# Designing an antibody Fv against a HicB family antitoxin

The target is a bacterial HicB family antitoxin from a type II toxin-antitoxin system: MKNTMEIDGHRAIIQFDPDIDMFRGEFIGLNGGADFYARDVAGLRKEGAVSLKVFLEMCHEDGVEPRRSYSGRFNLRISPELHASAAAAAAAEGKSLNQWIASTLGAILL

Here is the starting Fv, with each chain numbered sequentially: VH: EVQLVESGGGLVQPGGSLRLSCAASGFTITYQQIHWVRQAPGKGLEWVASIRPYYGFAYYADSVKGRFTISADTSKNTAYLQMNSLRAEDTAVYYCARDHPAYPLISSYWGQGTLVTVSS VL: DIQMTQSPSSLSASVGDRVTITCRASQSIDLQLAWYQQKPGKAPKLLIYSTSRLKSGVPSRFSGSRSGTDFTLTISSLQPEDFATYYCQQAYTNPITFGQGTKVEIK

In silico complex, binder last:
């Protein structure tokens, strides 16, 4: 997955913010605003580590679970044409549509 | 124990200036988002301004933009609201508040408030 | 700006009553809604965030729900300490905005 970085075992999405001429990082899988800003990779690693530590401490103080829970279930809306193509691809591999989508996402994202 | 203590309120004439302070204890404001929210007598709550002290990012309600300046001194663990060109409609109790960790813009801790009265 | 319309503006109730307060957003705000309690002369206190999540230490008699852009705070069995003014607040976008408040009074 492009535009990501791992900091202390947590993955963050990195995006350029042109309004302030900085990169913004945001941790995947955490509740809320564990975001950070820097102008280069070294800065992003440093600021991300600080943000993560502060976020975890703040969650502890407030009694909030820091990790976002995902059930592994979600709703998907796609065009009928894409749906048909995905169903055909799944059938060709002997998979359910759900299994095929899961393995395809895994191949792209991991 | 998390505490926010506002000070600096008082009586001021229209067109005057006043500086409010929000002293924090039990946590470090450097990495937090701090808000000022006001409440006119007998009225509801109105967001005024926010700051992220570490980055220096500041945000303002349209009603105060250009007249109020939010700032922070991280060495004193204190946020400030400089209020210039005060109007009668700025009369309110001013609260400072700290963000909820999981939901920015939602305030999990509030100070006791400080009253600002703008009157001739 | 997102308008938050709270109703009723006031209500009278007895200890033990079920109390329901409604807040309508002028547009979709997803689940980004909070409820605050405020007693006279005191600062607001966060009760509920993200529509239905209770802040630590808030009694389980408080609950929150959503139907579309209509949000509801429910107090299942009103207690003497619950007589206060309640505010909803959207946190979906700047500027953050509050409802006008609902005063809950004895009888």
């Amino acid at each position: 997955m492009k535009n990501t970085m791992e900091i202390d075992g947590h993955r963050a999405i990195i995006q350029f913010d042109p309004d302030i001429d900085m990169f913004r990082g945001e941790f995947i899988g955490l509740n809320g605003g564990a975001d950070f800003y820097a102008r280069d990779v070294a800065g992003l690693r440093k600021e991300g580590a600080v943000s993560l530590k502060v976020f975890l401490e703040m969650c502890h103080e407030d009694g909030v679970e820091p990790r976002r829970s995902y059930s592994g279930r979600f709703n998907l809306r796609i065009s009928p044409e894409l749906h048909a193509s995905a169903a055909a691809a799944a059938a060709a591999e002997g998979k359910s549509l759900n299994q095929w989508i899961a393995s395809t996402l895994g191949a792209i994202l991991l | 124990e998390v505490q926010l203590v506002e000070s600096g309120g008082g009586l001021v004439q229209p067109g005057g200036s006043l500086r409010l302070s929000c002293a924090a204890s039990g946590f470090t404001i450097t990495y937090q988002q701090i808000h000022w929210v006001r409440q006119a007598p007998g009225k509801g709550l109105e967001w005024v301004a926010s700051i992220r002290p570490y980055y220096g990012f500041a945000y303002y309600a349209d009603s105060v933009k250009g007249r109020f300046t939010i700032s922070a001194d991280t060495s004193k663990n204190t946020a400030y609201l400089q209020m210039n060109s005060l109007r009668a409609e700025d009369t309110a109790v001013y609260y400072c508040a700290r963000d909820h960790p999981a939901y920015p813009l939602i305030s999990s801790y509030w100070g006791q408030g400080t009253l600002v009265t703008v009157s001739s | 700006d997102i308008q938050m319309t709270q109703s009723p503006s006031s209500l009278s109730a007895s200890v033990g009553d079920r109390v329901t307060i409604t807040c309508r957003a002028s547009q979709s705000i997803d689940l980004q809604l909070a409820w605050y309690q405020q007693k006279p002369g005191k600062a607001p206190k966060l009760l509920i965030y993200s529509t239905s999540r209770l802040k630590s230490g808030v009694p389980s008699r408080f609950s929150g729900s959503r139907s579309g852009t209509d949000f509801t705070l429910t107090i299942s069995s009103l207690q003497p300490e619950d007589f206060a003014t309640y505010y909803c607040q959207q946190a979906y976008t700047n500027p953050i905005t509050f409802g006008q408040g609902t005063k809950v009074e004895i009888k």

All the structures and effects we discuss are computed, so each verdict is a prediction rather than a measurement.

1. We begin with heavy Y54R, in CDR-H2, where the tyrosine lies against target E47 and hydrogen bonds to it. This change is expected to enhance affinity. The arginine forms a salt bridge with that glutamate, and neighboring heavy Y55 gains a hydrogen bond to it as well. A positive side chain probably suits this acidic spot better than tyrosine does. The variant becomes the template, our best design so far and the basis for comparison.

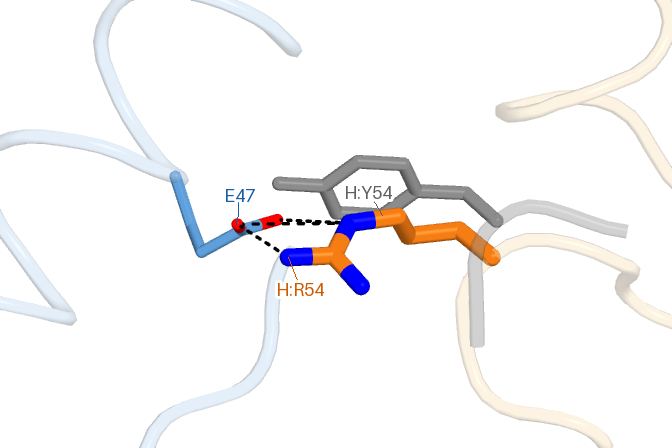
Heavy Y54R beside target E47, with the old side chain in gray, the new one in orange and the target in blue. Each close-up shows one of several predicted models, with close polar atoms joined by dashes; the text counts only contacts that most of the models share.

2. Now take heavy R54Y, Y55F and Y109W. In the template, heavy R54 pairs with target E47, while heavy Y55 rests on target F36 and Y37 and hydrogen bonds to E47 and the Y37 backbone. Heavy Y109, in CDR-H3, hydrogen bonds to target D62. The combination is expected to reduce affinity sharply. No reliable pose emerges, so we can only suspect that the salt bridge and the two hydroxyls are missed.

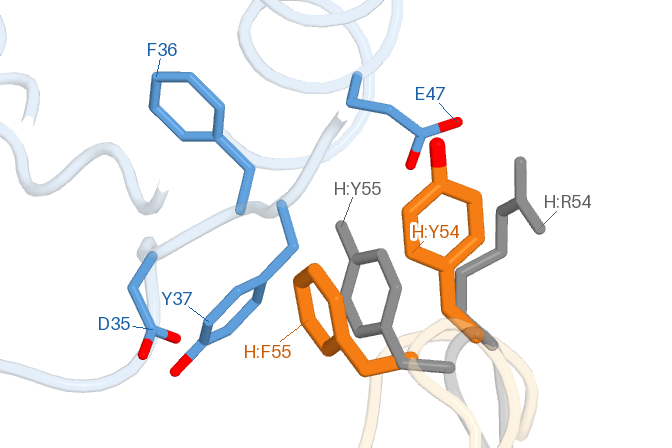
Heavy Y55F and R54Y, laid onto the template's pose, near target D35, F36, Y37 and E47.

3. This variant combines heavy Q32V, P101V and Y103N. The glutamine, in CDR-H1, touches target M58; in CDR-H3, the proline touches target M58 and D62, and the tyrosine grazes target N31. Together the changes are expected to enhance affinity, and all three enter the template. Heavy V101 nestles among target F55, M58, C59, D62 and V64, and its backbone hydrogen bonds to that aspartate. Heavy V32 keeps the methionine contact, heavy N103 has no steady partner, and heavy V2 and R98 reach target E61. Valine offers a compact hydrophobic group and the backbone NH that proline lacks, a plausible explanation, though we cannot divide the credit.

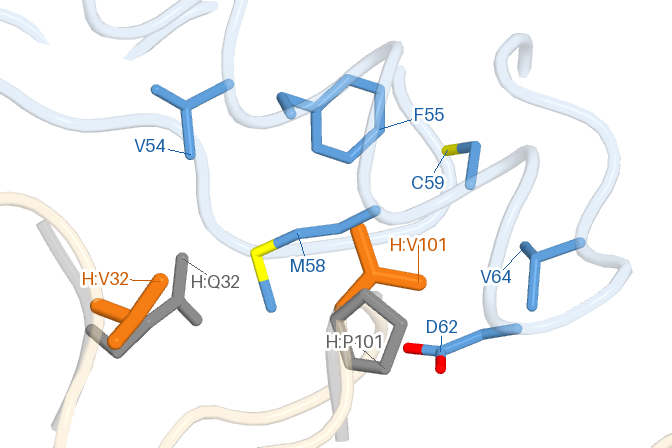
Heavy P101V and Q32V with target V54, F55, M58, C59, D62 and V64.

4. Consider heavy F57M, A102Q and S108I. The phenylalanine lies against target I20 and Y37, the alanine skims the target loop from N31 to G33, and the serine just reaches target D62. We expect this set to reduce affinity. Heavy I108 now leans on the aspartate and heavy Q102 still only skims the loop, but heavy M57 loses target I20, and heavy V2 and H100 lose contacts too. A flexible methionine may be a poor substitute for the broad ring.

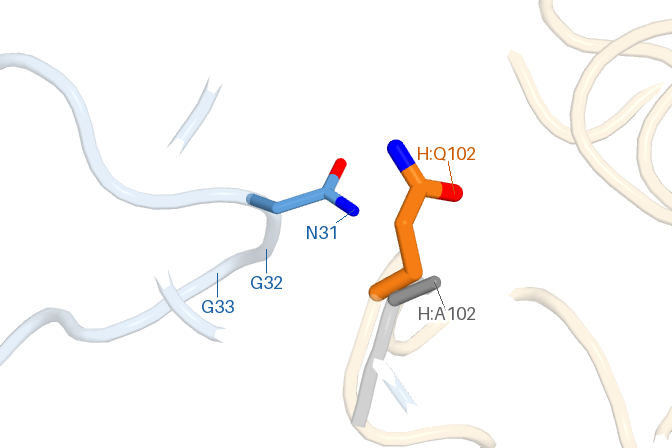
Heavy A102Q beside target N31, G32 and G33.

5. Next come heavy F57I, V101I and Y109V. Here the phenylalanine spans target I20 and Y37, the valine occupies the patch around target F55 and M58, and the tyrosine hydrogen bonds to target D62 and the E61 backbone. The variant is expected to reduce affinity greatly. Its placement is too uncertain to read contacts from, although trading two aromatic rings for shorter aliphatic groups could leave gaps.

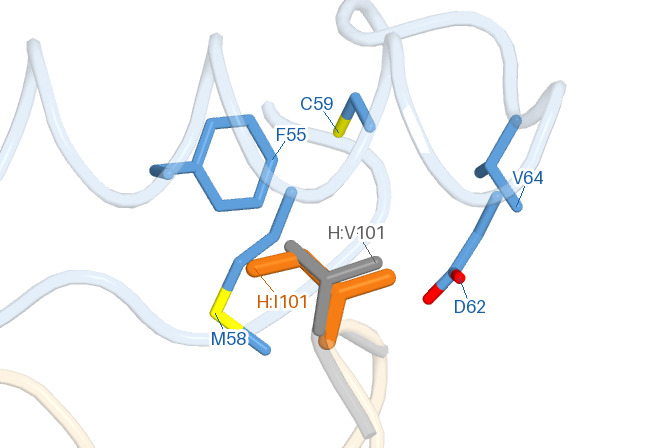
Heavy V101I among target F55, M58, C59, D62 and V64.

6. Heavy Y31S, Y55L and F57Y change three aromatic residues. The first lies along target E47, V50 and V54, on a helix, and the other two meet the target strand around Y37. A large reduction in affinity is expected, and the complex has no dependable pose. Serine and leucine presumably cover less surface than the tyrosines, and leucine has no side-chain hydrogen bonds to offer, but the individual effects are unresolved.

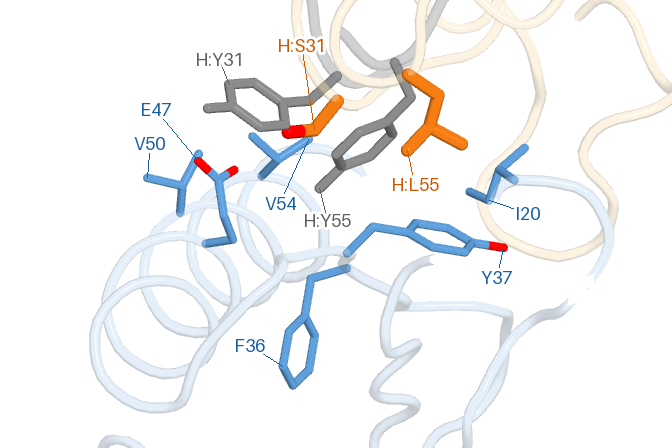
Heavy Y31S and Y55L with target I20, F36, Y37, E47, V50 and V54.

7. Within CDR-H3 we have heavy H100N, V101Y and A102L. The histidine touches target D62, the valine sits between target F55 and V64, and the alanine brushes the target loop around G32. These changes are expected to reduce affinity. The pose shifts: heavy Y101 lies on target V54 and M58, while heavy L102 takes over target F55 and V64 and forms a backbone hydrogen bond with G33. Heavy N100 makes little contact, and heavy R98 loses its salt bridge to target E61. The tyrosine may be too bulky for the valine's place.

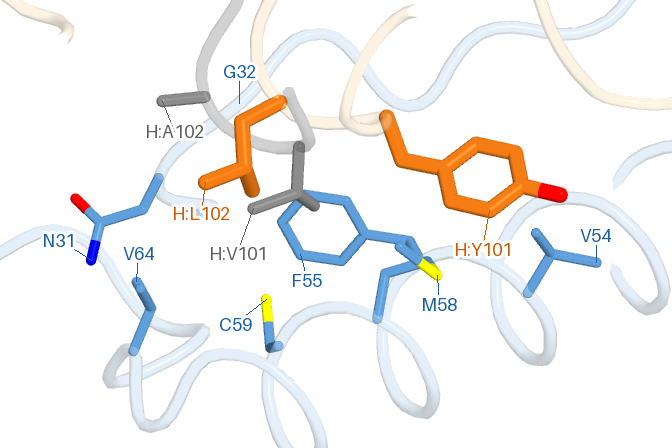
Heavy V101Y and A102L near target N31, G32, V54, F55, M58, C59 and V64.

8. What about heavy Y31R, V101L and Y109G? In that order, the old residues contact the target at E47, V50 and V54, around M58, and at E61 and D62. This combination is expected to reduce affinity severely. In a shifted pose, heavy R31 forms a salt bridge with target E47 but leaves V54, and heavy L101 bonds to the target G33 backbone but leaves V64. Heavy G109 holds nothing steadily, and heavy R98 lets go of target M58 and E61. The new salt bridge apparently cannot repay such widespread losses.

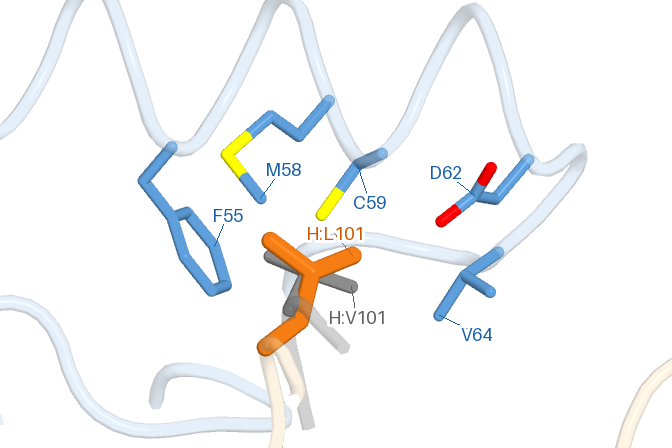
Heavy V101L with target F55, M58, C59, D62 and V64.

9. Here heavy V101L, in that same hydrophobic patch, accompanies heavy R52S and R98Q. Heavy R52 grips target D35 by both side chain and backbone, while heavy R98 lies on target M58 and pairs with E61 and D62. We expect the three to reduce affinity steeply. There is no trustworthy pose to inspect, but removing two positive charges that face acidic residues is a likely contributor.

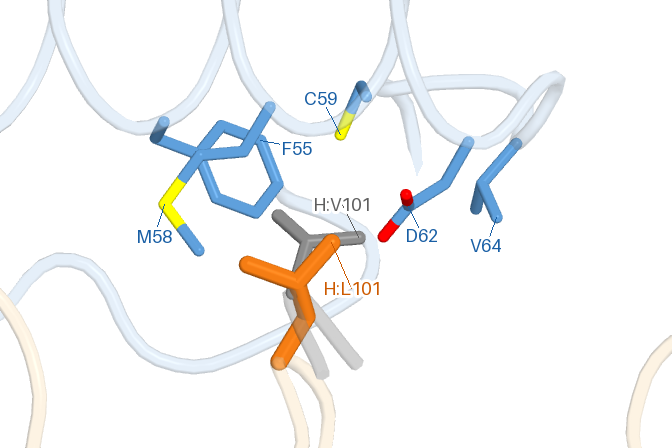
Heavy V101L shown against target F55, M58, C59, D62 and V64.

10. Turn to CDR-H2, with heavy R52K, R54K and F57W. The arginines pair with target D35 and E47, respectively, and the phenylalanine touches target I20 and Y37. The expected effect is reduced affinity. Both lysines keep the salt bridges, yet the hydrogen bond to the target D35 backbone disappears, and the tryptophan misses target I20. Heavy Y55 also loses its hold on target F36 and E47. Preserving charge and aromatic character seems insufficient when the geometry changes.

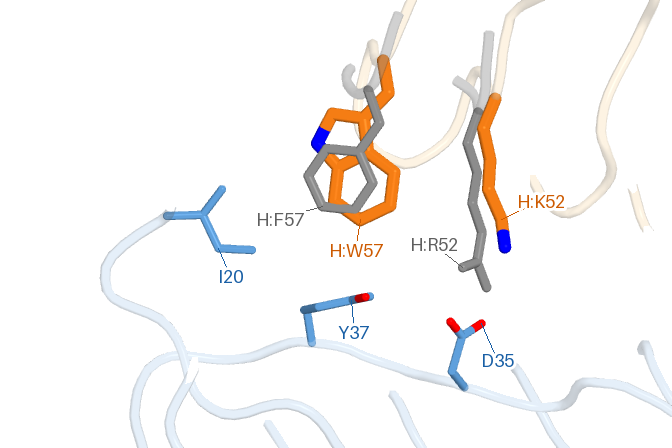
Heavy F57W and R52K beside target I20, D35 and Y37.

11. Now we see heavy V101L alone. Recall that the valine touches target F55, M58, C59, D62 and V64, with a backbone hydrogen bond to the aspartate. Leucine is expected to reduce affinity. It keeps most of the patch but loses target V64, and its backbone bonds to target G33 instead of D62. Heavy V2, H100 and Y109 each give up a contact at target E61 or D62. The longer side chain probably seats the loop less well against that end of the helix.

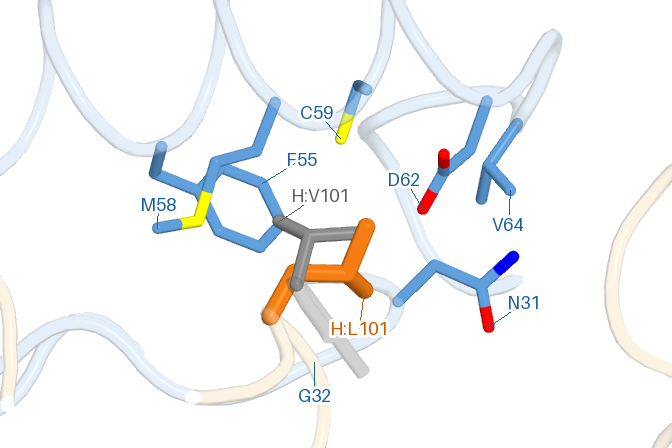
Heavy V101L with target N31, G32, F55, M58, C59, D62 and V64.

12. Heavy Y55F is another single change. The tyrosine rests on target F36 and Y37 and hydrogen bonds to target E47 and the Y37 backbone. Removing its hydroxyl is expected to reduce affinity. The ring keeps its packing, but both hydrogen bonds vanish, as does the contact of heavy V2 with target E61. We can reasonably infer that the hydroxyl helps tie this loop to the target.

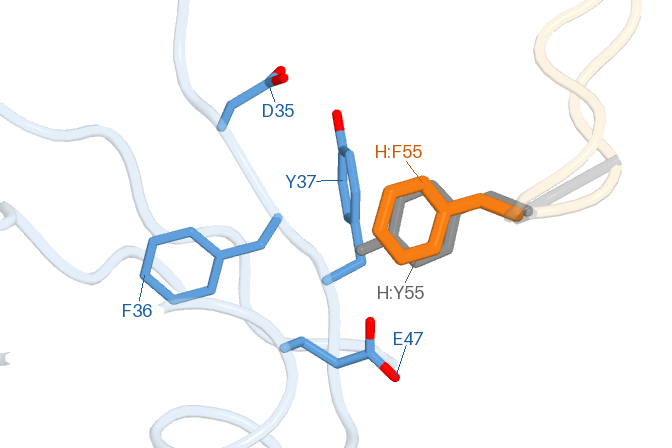
Heavy Y55F near target D35, F36, Y37 and E47.

13. This variant joins heavy Y55F with heavy R52K and Y109Q. The old side chains hydrogen bond to target Y37 and E47, to target D35, and to target E61 and D62, respectively. It is expected to reduce affinity by a wide margin. The phenylalanine still packs and the lysine still forms a salt bridge, but all those hydrogen bonds are gone, and the glutamine hardly reaches target D62. Heavy R54 gains bonds to target S51 and the E47 backbone, seemingly too little to compensate.

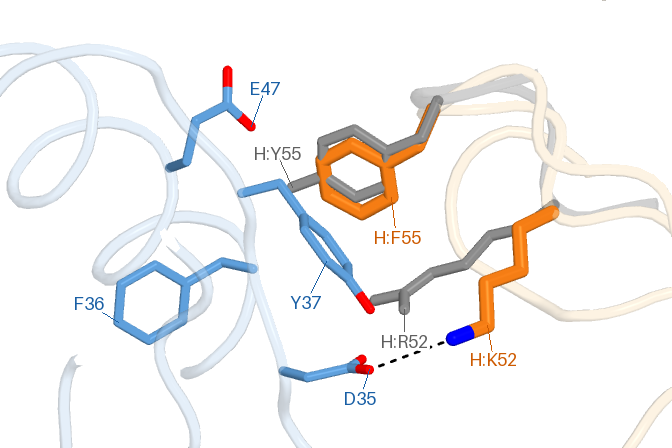
Heavy Y55F and R52K with target D35, F36, Y37 and E47.

14. We cross to CDR-L3 for light I96L, where the isoleucine has no lasting contact with the target. Predicted affinity is essentially unchanged. Leucine finds no partner either, as we might expect from a similar side chain away from the contact surface. The template keeps its isoleucine.

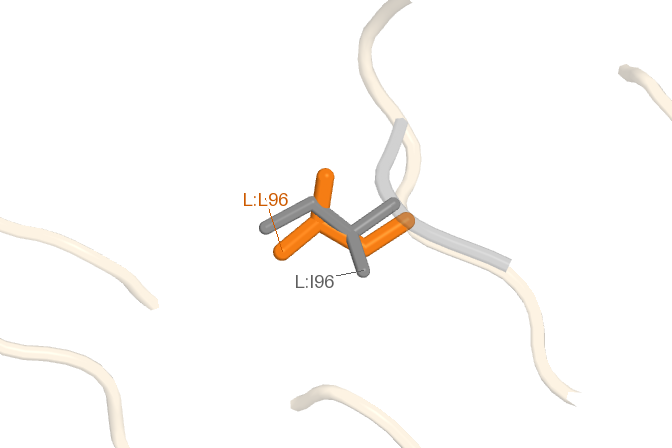
Light I96L, with no target residue close enough to be drawn.

15. Now consider heavy P53A, D99M and H100F. The proline has no steady target contact, the aspartate grazes target M58, and the histidine lies against target D62. This set is expected to enhance affinity, and it becomes the template. Heavy M99 settles against target M58 and heavy F100 covers both target D62 and V64, while heavy A53 stays out of contact. Light K55 gains a hydrogen bond to the target D62 backbone, though heavy Y109 loses its bond to that residue. Wider hydrophobic coverage and one less negative charge near an acidic helix may both help, but neither is tested separately.

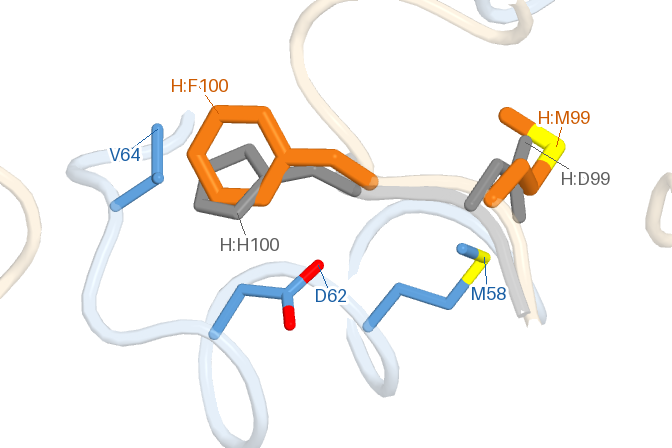
Heavy H100F and D99M beside target M58, D62 and V64.

16. Heavy R54H and P104K come with light K55R. The arginine pairs with target E47, the proline has no steady partner, and the light-chain lysine holds target D62. Affinity is expected to stay about the same, so the template stands. Heavy H54 hydrogen bonds to target E47 in place of the salt bridge, heavy K104 makes a new salt bridge with target D35, and light R55 only brushes target D62. Gains and losses may cancel.

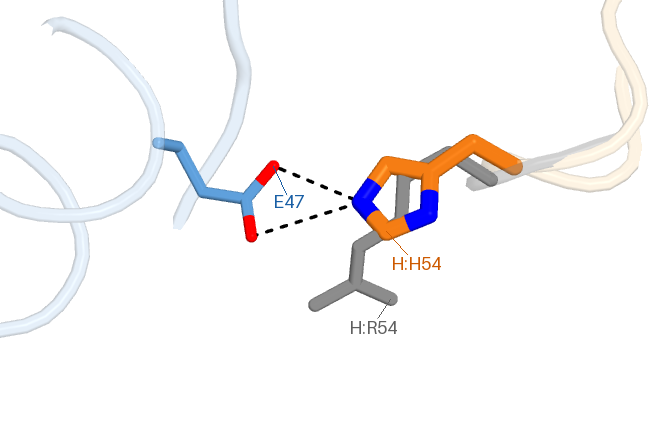
Heavy R54H next to target E47.

17. Take heavy R52K, R98T and F100W. The first arginine grips target D35, the second spans target M58, E61 and D62, and the phenylalanine covers target D62 and V64. We expect these changes to reduce affinity greatly. The lysine switches to target Y37, the threonine has no stable partner, and the tryptophan trades target V64 for M58. The pose shifts, taking heavy V101 off target F55 and M58 and bringing light D30 to target Y70 and S71. Lost charge pairs and a bulkier ring could both unseat the loop.

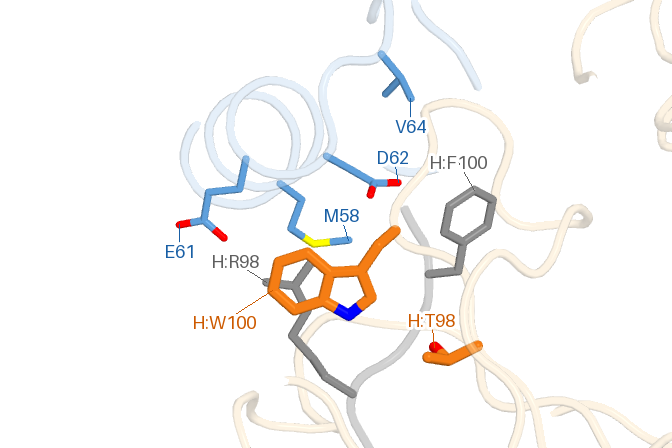
Heavy F100W and R98T with target M58, E61, D62 and V64.

18. Heavy Y31S, R98L and Y109N all face helical parts of the target. Heavy Y31 covers target E47, V50 and V54, heavy R98 pairs with target E61 and D62, and heavy Y109 holds target E61. The variant is expected to reduce affinity sharply. None of the new residues keeps a steady contact, and the Fv adopts a different pose, probably because several anchors disappear at once.

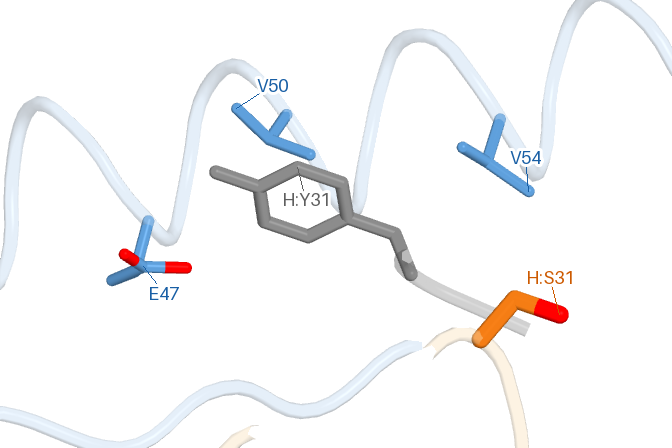
Heavy Y31S near target E47, V50 and V54.

The best design overall is variant 15, carrying heavy Q32V, P53A, Y54R, D99M, H100F, P101V and Y103N. Together these are expected to enhance affinity greatly over the start, and the interface is predicted with moderate confidence.

Its sequence is: VH: EVQLVESGGGLVQPGGSLRLSCAASGFTITYVQIHWVRQAPGKGLEWVASIRARYGFAYYADSVKGRFTISADTSKNTAYLQMNSLRAEDTAVYYCARMFVANPLISSYWGQGTLVTVSS VL: DIQMTQSPSSLSASVGDRVTITCRASQSIDLQLAWYQQKPGKAPKLLIYSTSRLKSGVPSRFSGSRSGTDFTLTISSLQPEDFATYYCQQAYTNPITFGQGTKVEIK

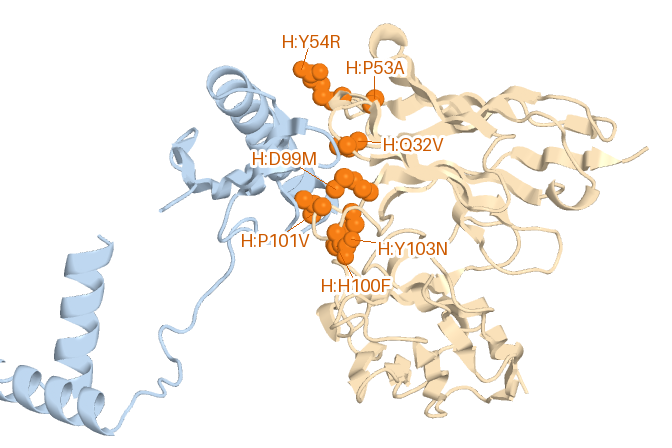
The whole final complex, with the target in pale blue, the binder in pale orange and the side chains that differ from the start as orange spheres.

So what does this target want? The predictions favor hydrophobic side chains over target F55, M58, C59 and V64. Compact valine at heavy 101 does better than leucine, and heavy V32, M99 and F100 extend the coverage, though each arrives with other changes. Heavy Y31 covers target V50 and V54 nearby.

Around that patch, the predictions favor positive charges and hydrogen bond donors facing the acids: heavy R52 at target D35, heavy R54 at target E47, and heavy R98 and Y109, helped by light K55, at target E61 and D62. At heavy 54, arginine beats tyrosine, while histidine is tolerated in one combination. Along the target strand, the favored residues are heavy Y55, hydroxyl included, and heavy F57, reaching both target I20 and Y37.

The predictions argue against enlarging heavy V101 or removing the hydroxyl of heavy Y55, and they suggest caution even with conservative replacements of heavy R52 and F57. Every variant that replaces heavy Y31, R98 or Y109 is expected to reduce affinity greatly, so although none of these is changed alone, all three look worth keeping.